Client: The target is a plant non-specific lipid-transfer protein: MAREKSVMCMVMVLGVASIIRGTGAAEECSTVTALVAACSSFVNYGTPDPTPGAPCCVAMTTLSNIASSTEMRQAVCRCVMDLITTYNPNATAIATLPGFCGVSLGFTIDPNTDCE
The starting binder is: EKEIEKFLKKYSPKKIYRIFKKDSKKEIYEILKEMKKMGGTYRFYKKGDVTSLYFKYIDKNGNEYRLLYFYDKKNDEFQFYFRYKGYGYYKINQ

Computed backbone of the complex, before any changes:
């Protein structure tokens, strides 16, 4: 448990640095992971409920803007599915973020979502 | 409990989906009016193709219920999430 949380935290930090280096398609998930991390309290503990304008929802709005084209939407989708699979967070909490923040990512966050 | 059960029976996920898809301002207003009458707190958000309705209700025994309705008109996608007693949210399939 502690190892998994530590790895998730380290990945989020390193993910931001990877984006700066611009290495490839795999580094796209570093940005997505960092943006979701702005909602970490809610994702991990189910509280407080996100509100528009708070840092969590500002990050979700940014993520929605990134997911503006079909190609980018699919990439964001794959990153979110990877995050859920790798860290096994409360997937339902992550799934509610677009609704709480009033944005659309263009896909449903669900373990069975087909990103393609 | 009884009040939340009555609400969910009157406003089933299918009914809310139809109301959001139709963008019926009258029916949306009636939903919000009932939520307010129940003494809960709600947030209704509609911008562009997104409609989102959040409802938190605490019954007389202190049990907390949270409902989240989400509709994306561009993709015709509707989602309903339910949370009871602080447990995680449960997605209710259409």
């Amino acid at each position: 448990m502690a190892r998994e949380k530590s790895v998730m935290c380290m990945v989020m930090v390193l993910g931001v640095a990877s984006i700066i280096r611009g290495t490839g398609a795999a580094e796209e998930c570093s940005t997505v992971t960092a943006l979701v991390a702005a909602c970490s309290s809610f994702v991990n503990y189910g509280t407080p409920d996100p509100t528009p304008g708070a840092p969590c929802c500002v990050a979700m709005t940014t993520l929605s803007n990134i997911a503006s084209s079909t190609e980018m939407r699919q990439a964001v989708c794959r990153c979110v599915m990877d995050l859920i699979t790798t860290y096994n967070p409360n997937a339902t909490a992550i799934a509610t973020l677009p609704g709480f923040c009033g944005v659309s990512l263009g896909f449903t966050i669900d373990p069975n979502t087909d990103c393609e | 409990e009884k009040e939340i059960e009555k609400f969910l029976k009157k406003y089933s996920p299918k009914k809310i989906y139809r109301i959001f898809k139709k963008d019926s301002k009258k029916e949306i207003y009636e939903i919000l009016k009932e939520m307010k009458k129940m003494g809960g707190t709600y947030r209704f958000y509609k911008k562009g193709d997104v409609t989102s309705l959040y409802f938190k209700y605490i019954d007389k025994n202190g049990n907390e219920y949270r409902l989240l309705y989400f509709y994306d008109k561009k993709n015709d996608e509707f989602q309903f999430y339910f949370r009871y007693k602080g447990y995680g949210y449960y997605k209710i399939n259409q």
Where is the site?

Consultant: It takes in target helix residues such as Arg73, Ala95, Thr96, Gly99 and Phe100, and loop residues around Asp49 to Pro52 and Gly102 to Thr108. Every structure and change in binding here is a computer prediction, not a measurement. Each round alters the best binder so far, the template.

Client: What does N75F+I92S do?

Consultant: The starting binder has no reliable placement, so neither loop residue Asn75 nor Ile92, on strand 5, has contacts to cite. The predicted effect is positive, and this becomes the template. Phe75 lies against target Arg73 and Gly106, while Ser92 grazes target Thr108. The ring may supply an anchor, though the two substitutions share the credit.

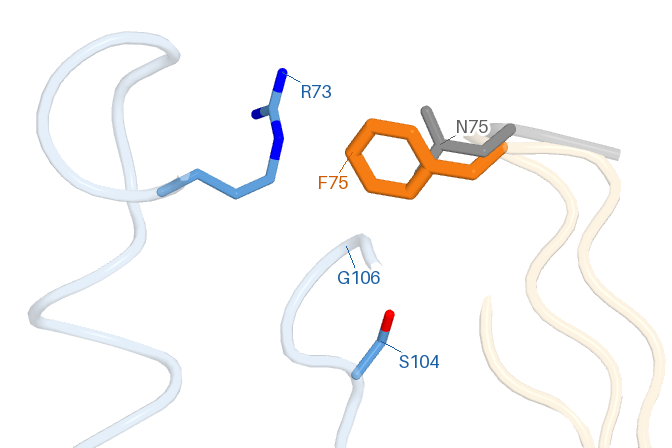
N75F near target Arg73, Ser104 and Gly106, with the old side chain gray, the new one orange and the target's residues blue. Here and below, any dashes link polar atoms that lie close in one sampled model; some don't hold up in repeat predictions, and the text doesn't count them.

Client: And L68D?

Consultant: Leu68, on binder strand 3, rests on target Gly99 and Phe100. The predicted effect is strongly negative, and the binder loses its defined position. Burying a carboxylate against that nonpolar patch probably costs too much.

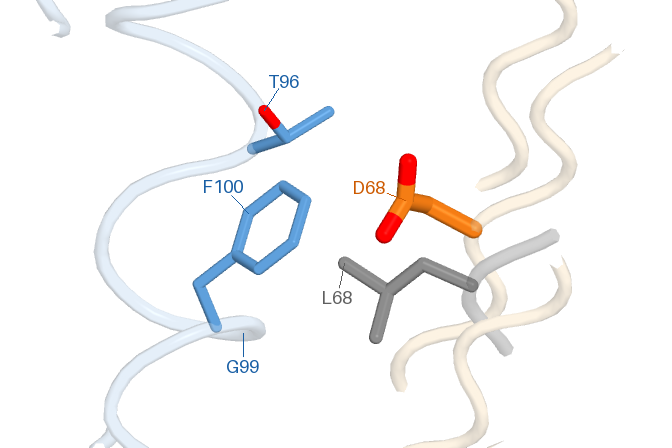
L68D beside target Thr96, Gly99 and Phe100.

Client: How about Y45R?

Consultant: Tyr45, on strand 1, touches target Gly102. Here the predicted effect is positive, so Arg45 is kept. It hydrogen-bonds to the backbone of target Cys101, plausibly because a long donor can reach a carbonyl there. Binder Val50 also meets target Val103, while binder Ser52 gives up a backbone bond to target Gly99.

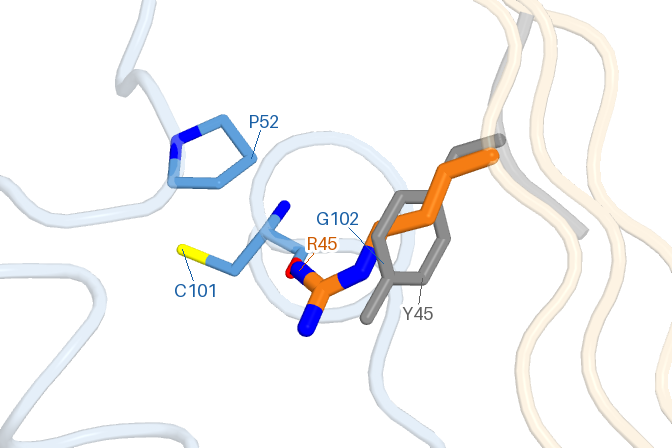
Y45R with target Pro52, Cys101 and Gly102.

Client: What happens with R43Q+R45Q?

Consultant: Arg43, also on strand 1, skims target Pro50, Thr51, Pro52 and Phe100, and Arg45 makes that backbone bond. The pair has a negative predicted effect. Both glutamines settle on target Pro52 and binder Ser52 regains its bond, but the link to target Cys101 is gone. That loss may matter, although neither substitution is isolated.

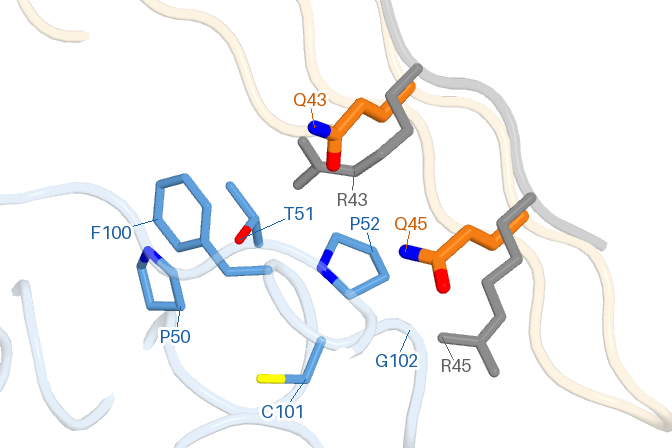
R43Q+R45Q near target Pro50, Thr51, Pro52 and Cys101.

Client: What about F75L+Y90E?

Consultant: Phe75 covers target Arg73 and Gly106, and Tyr90, on strand 5, covers target Thr92, Ala95 and Thr96. The predicted effect is large and negative, with no dependable binding arrangement left. Removing two rings and putting a charge against the helix could each contribute.

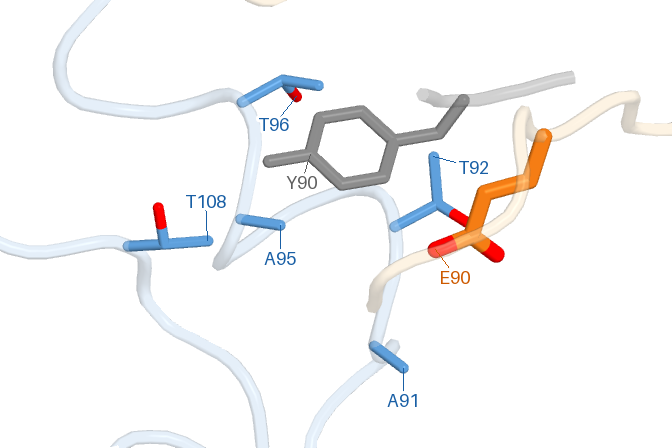
Y90E, overlaid on the earlier design's pose, near target Thr92, Ala95 and Thr96.

Client: And F75M+Q94M?

Consultant: Phe75 has the same partners, and the binder's loop residue Gln94 touches target Thr108. The predicted effect comes out negative. Met75 reaches target Gly106 and Phe107 but misses Arg73, and Met94 finds no lasting partner. Despite gains elsewhere, binder Phe70 slips off target Val103 and binder Asp72 loses packing against target Ser104, suggesting a looser fit along this loop.

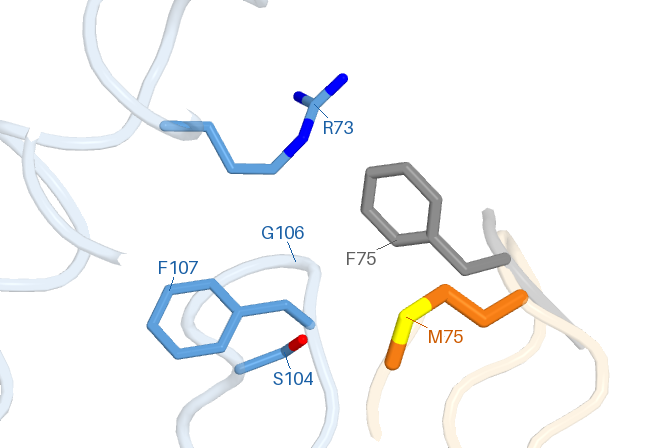
F75M with target Arg73, Gly106 and Phe107.

Client: What does F70Y do?

Consultant: Phe70, on strand 3, nestles against target Gly99, Val103 and Ser104. Adding the hydroxyl has a negative predicted effect. Tyr70 keeps the glycine contact, but trades packing on the other two for hydrogen bonds to the target's Val103 backbone and Ser104. Those bonds may not repay the lost packing and the cost of stripping water from the hydroxyl.

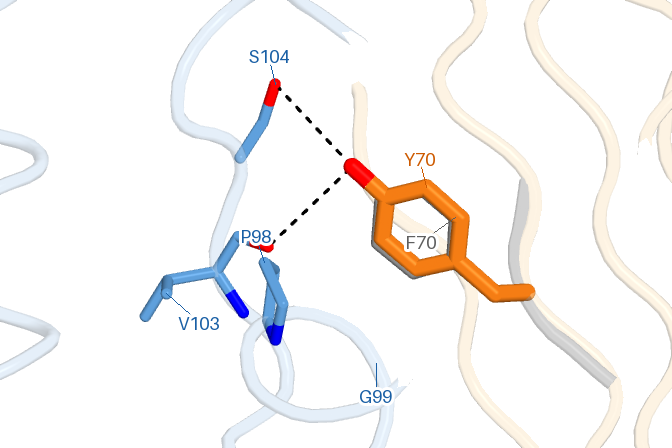
F70Y beside target Gly99, Val103 and Ser104.

Client: How does Y54H+F75A fare?

Consultant: Tyr54, on strand 2, hydrogen-bonds to target Asp49 and leans on Phe100, while binder Phe75 sits on target Arg73 and Gly106. The predicted effect is sharply negative, and the complex becomes uncertain. Histidine may be too short to do both of tyrosine's jobs, and alanine offers little surface, but the blame cannot be divided.

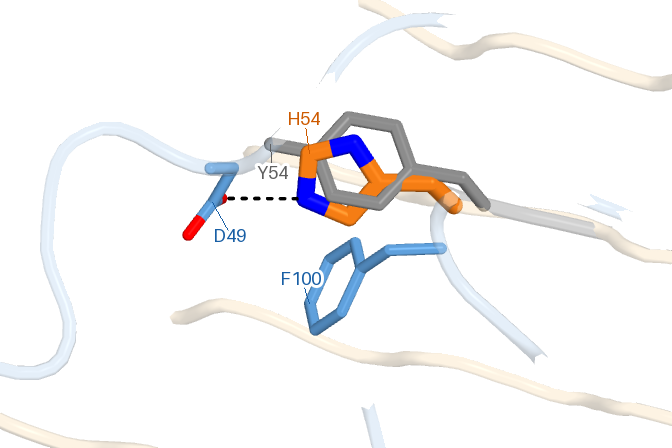
Y54H near target Asp49 and Phe100.

Client: And F70L+S92N?

Consultant: Phe70 lies on target Gly99, Val103 and Ser104, whereas binder Ser92 only brushes target Thr108. Together they give a strongly negative predicted effect and no trustworthy placement. Losing the broad ring is the likelier cause, given its more extensive contact, but that is unproven.

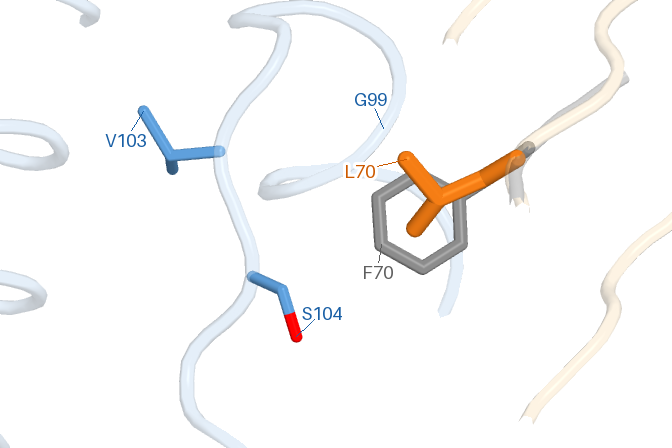
F70L with target Gly99, Val103 and Ser104.

Client: What about R43I+F70Y?

Consultant: Arg43 lightly touches target Pro50 to Pro52 and Phe100, and binder Phe70 holds the patch just described. The predicted effect is heavily negative, with no clear pose. F70Y already costs something alone, and the pair costs more, but this does not establish what Ile43 does beside Phe70.

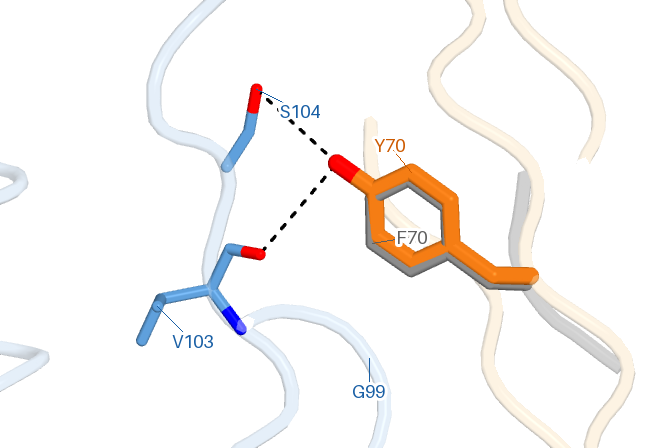
F70Y near target Gly99, Val103 and Ser104.

Client: What comes of D72N+Y90L?

Consultant: Asp72, on strand 3, touches and hydrogen-bonds to target Ser104, and binder Tyr90 spans target Thr92, Ala95 and Thr96. A large negative effect is predicted, and the binder has no settled position. A neutral amide may accept that bond less well, and leucine may cover less helix. Either could be responsible.

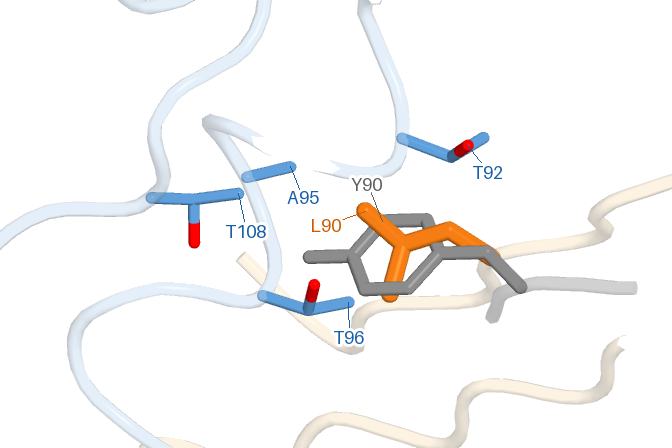
Y90L beside target Thr92, Ala95 and Thr96.

Client: And F75T+E77M?

Consultant: Phe75 contacts target Arg73 and Gly106, and Glu77, on strand 4, hydrogen-bonds to target Thr108. The predicted effect is positive, making this the template. Thr75 keeps only the glycine contact, while Met77 lies along target Phe107 and Thr108. A flexible nonpolar chain plausibly suits that stretch better than a charge does.

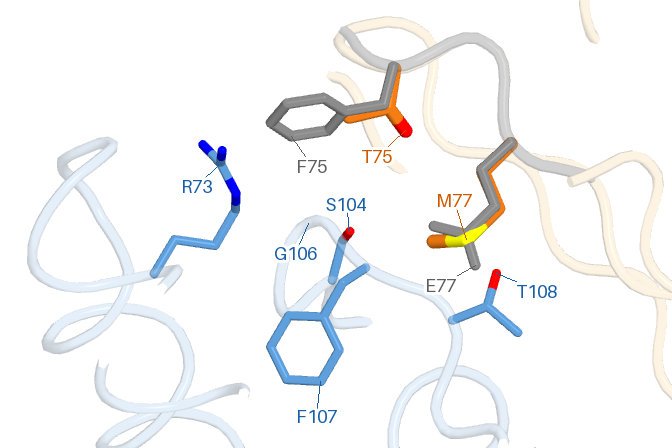
F75T+E77M with target Arg73, Gly106, Phe107 and Thr108.

Client: What if T75F follows?

Consultant: Thr75 touches just target Gly106. Restoring the ring has a positive predicted effect and is carried forward. Phe75 regains target Arg73, probably by offering a broad face to its long side chain, and binder Gln94 meets target Thr108. This template differs from the one before the previous round only by E77M, so methionine earns credit too.

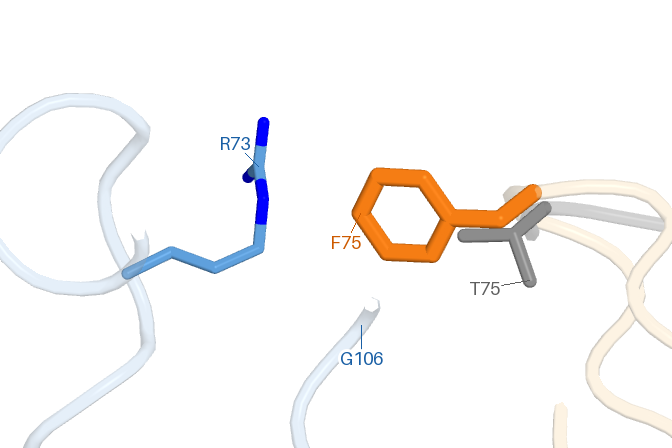
T75F near target Arg73 and Gly106.

Client: How about F75N+Q79R?

Consultant: Phe75 is back on target Arg73 and Gly106, and Gln79, on strand 4, grazes target Ala95 and Thr108. The predicted effect is markedly negative. Arg79 gains a salt bridge to target Asp110, backbone bonds to Ala95 and Ile109, and packing on Thr108. However, binder Asn75 scarcely reaches the target, and binder Tyr90 leaves target Thr96. The new polar links apparently cannot offset the lost packing.

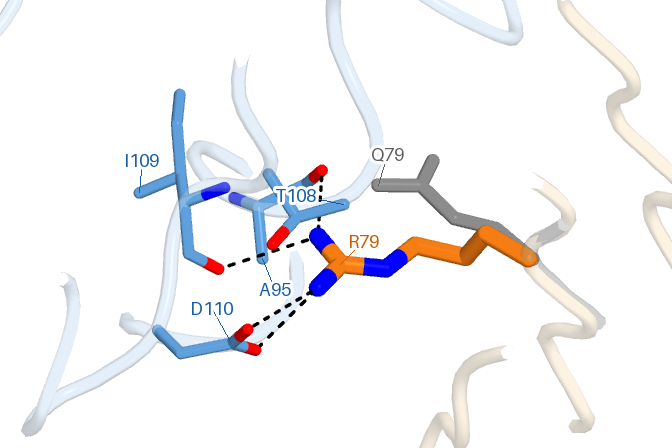
Q79R with target Ala95, Thr108, Ile109 and Asp110.

Client: And F75E?

Consultant: It replaces the same ring on target Arg73 and Gly106. The predicted effect is negative. Glu75 touches the glycine but forms no salt bridge with the arginine, so this spot seems to reward a broad surface more than an opposite charge.

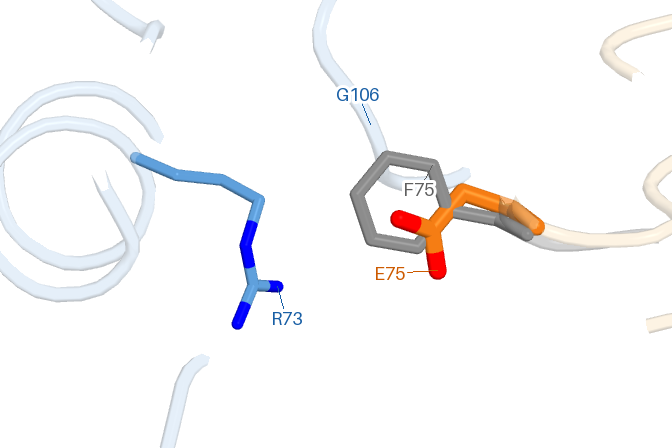
F75E beside target Arg73 and Gly106.

Client: What does M77Y do?

Consultant: Met77 rests on target Phe107 and Thr108. For tyrosine, the predicted effect is strongly negative. Tyr77 keeps only Thr108, and binder Phe75, Val50 and Gln94 lose target Arg73, Val103 and Thr108 respectively, though new contacts form at target Gly102. The rigid ring may shift the binder where methionine can bend to fit.

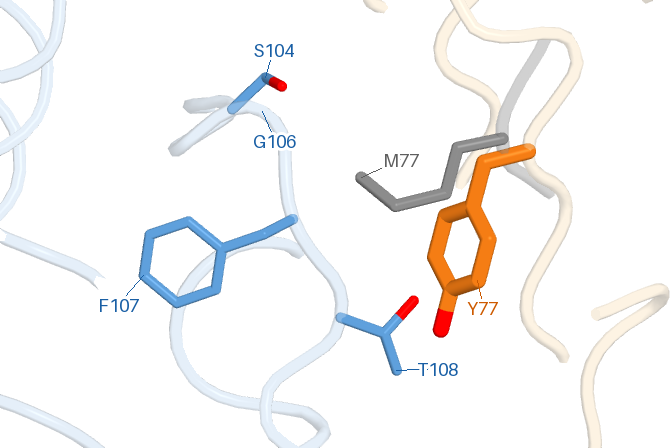
M77Y near target Gly106, Phe107 and Thr108.

Client: And M77Y+Y90F?

Consultant: Met77 has those same partners, and binder Tyr90 now sits on target Ala95 and Thr96. Again the predicted effect is large and negative. Tyr77 misses target Phe107, while Phe90 retains both helix contacts. M77Y alone could account for the drop, leaving the value of Tyr90's hydroxyl open.

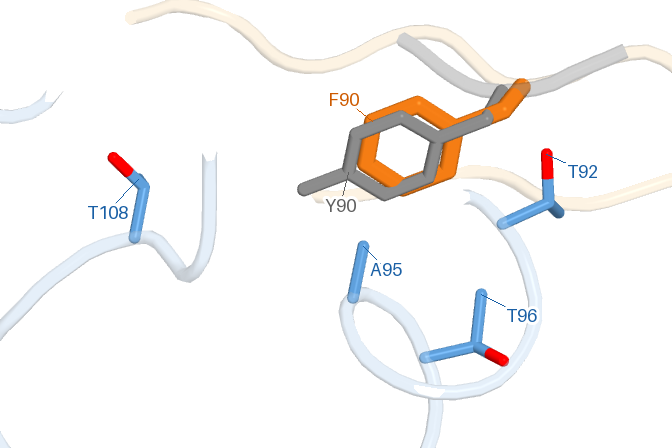
Y90F with target Thr92, Ala95 and Thr96.

Client: What about R43I+R66N?

Consultant: In this template Arg43 touches target Pro52 and bonds to the backbone of target Pro50, while Arg66, on strand 3, forms a salt bridge with target Asp49. The predicted effect is positive, and both substitutions are kept. Ile43 fits against target Thr51 and Pro52, Asn66 hardly reaches Asp49, and binder Arg83 loses a backbone bond to target Gly46. Nonpolar packing by isoleucine may help, but the contacts do not fully explain the gain or separate the pair.

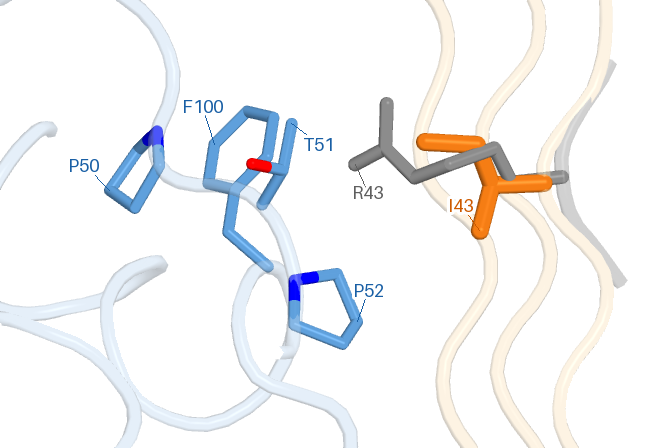
R43I near target Pro50, Thr51, Pro52 and Phe100.

Client: And K15R?

Consultant: Lys15, on binder helix 2, makes no persistent contact with the target. The predicted effect is neutral, so the template stays. Arg15 makes none either, as expected for a like-charged swap away from the interface.

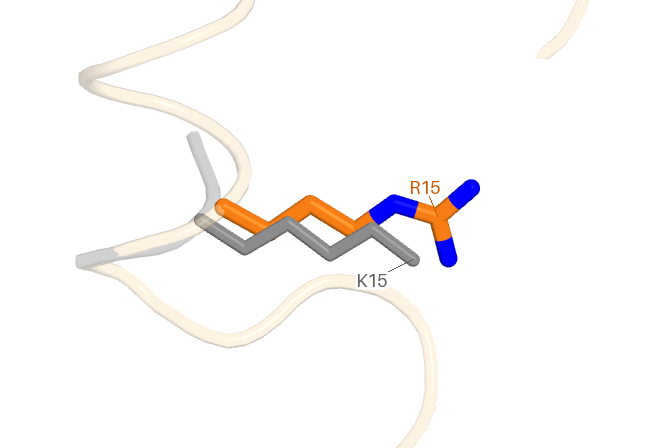
K15R, with no target residue close enough to be drawn.

Client: Which design comes out best overall?

Consultant: The one carrying R43I+Y45R+R66N+N75F+E77M+I92S. Its predicted binding is far better than the starting binder's, and its modelled interface is confident. Its sequence is: EKEIEKFLKKYSPKKIYRIFKKDSKKEIYEILKEMKKMGGTYIFRKKGDVTSLYFKYIDKNGNEYNLLYFYDKKFDMFQFYFRYKGYGYYKSNQ

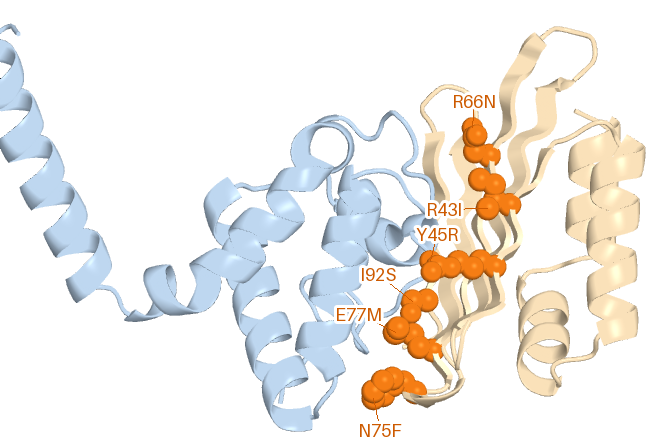
The whole final complex, with the target pale blue, the binder pale orange and side chains that differ from the start as orange spheres.

Client: So what does this target want from a binder?

Consultant: The predictions favor a sheet that lays nonpolar side chains over the target's helix and glycine-containing loop. Single substitutions give the clearest evidence: binder Leu68 on target Gly99 and Phe100, binder Phe70 on target Gly99, Val103 and Ser104, binder Phe75 on target Arg73 and Gly106, and a flexible binder Met77 along target Gly106 to Thr108. They also favor a long donor, binder Arg45, for the target's Cys101 backbone.

Other positions have less direct support. Binder Tyr54 and Arg83 engage target Asp49, and binder Asp72 bonds to target Ser104. Binder Tyr81 and Tyr90 cover the helix around target Thr96, while binder Ile43 and Val50 pack against target Pro52 and Val103 respectively.

In the binder, the predictions argue against aspartate at 68, tyrosine at 70 or 77, and threonine or glutamate in place of the ring at 75. Extra hydrogen bonds and salt bridges appear to be a poor trade here when they come at the expense of close packing.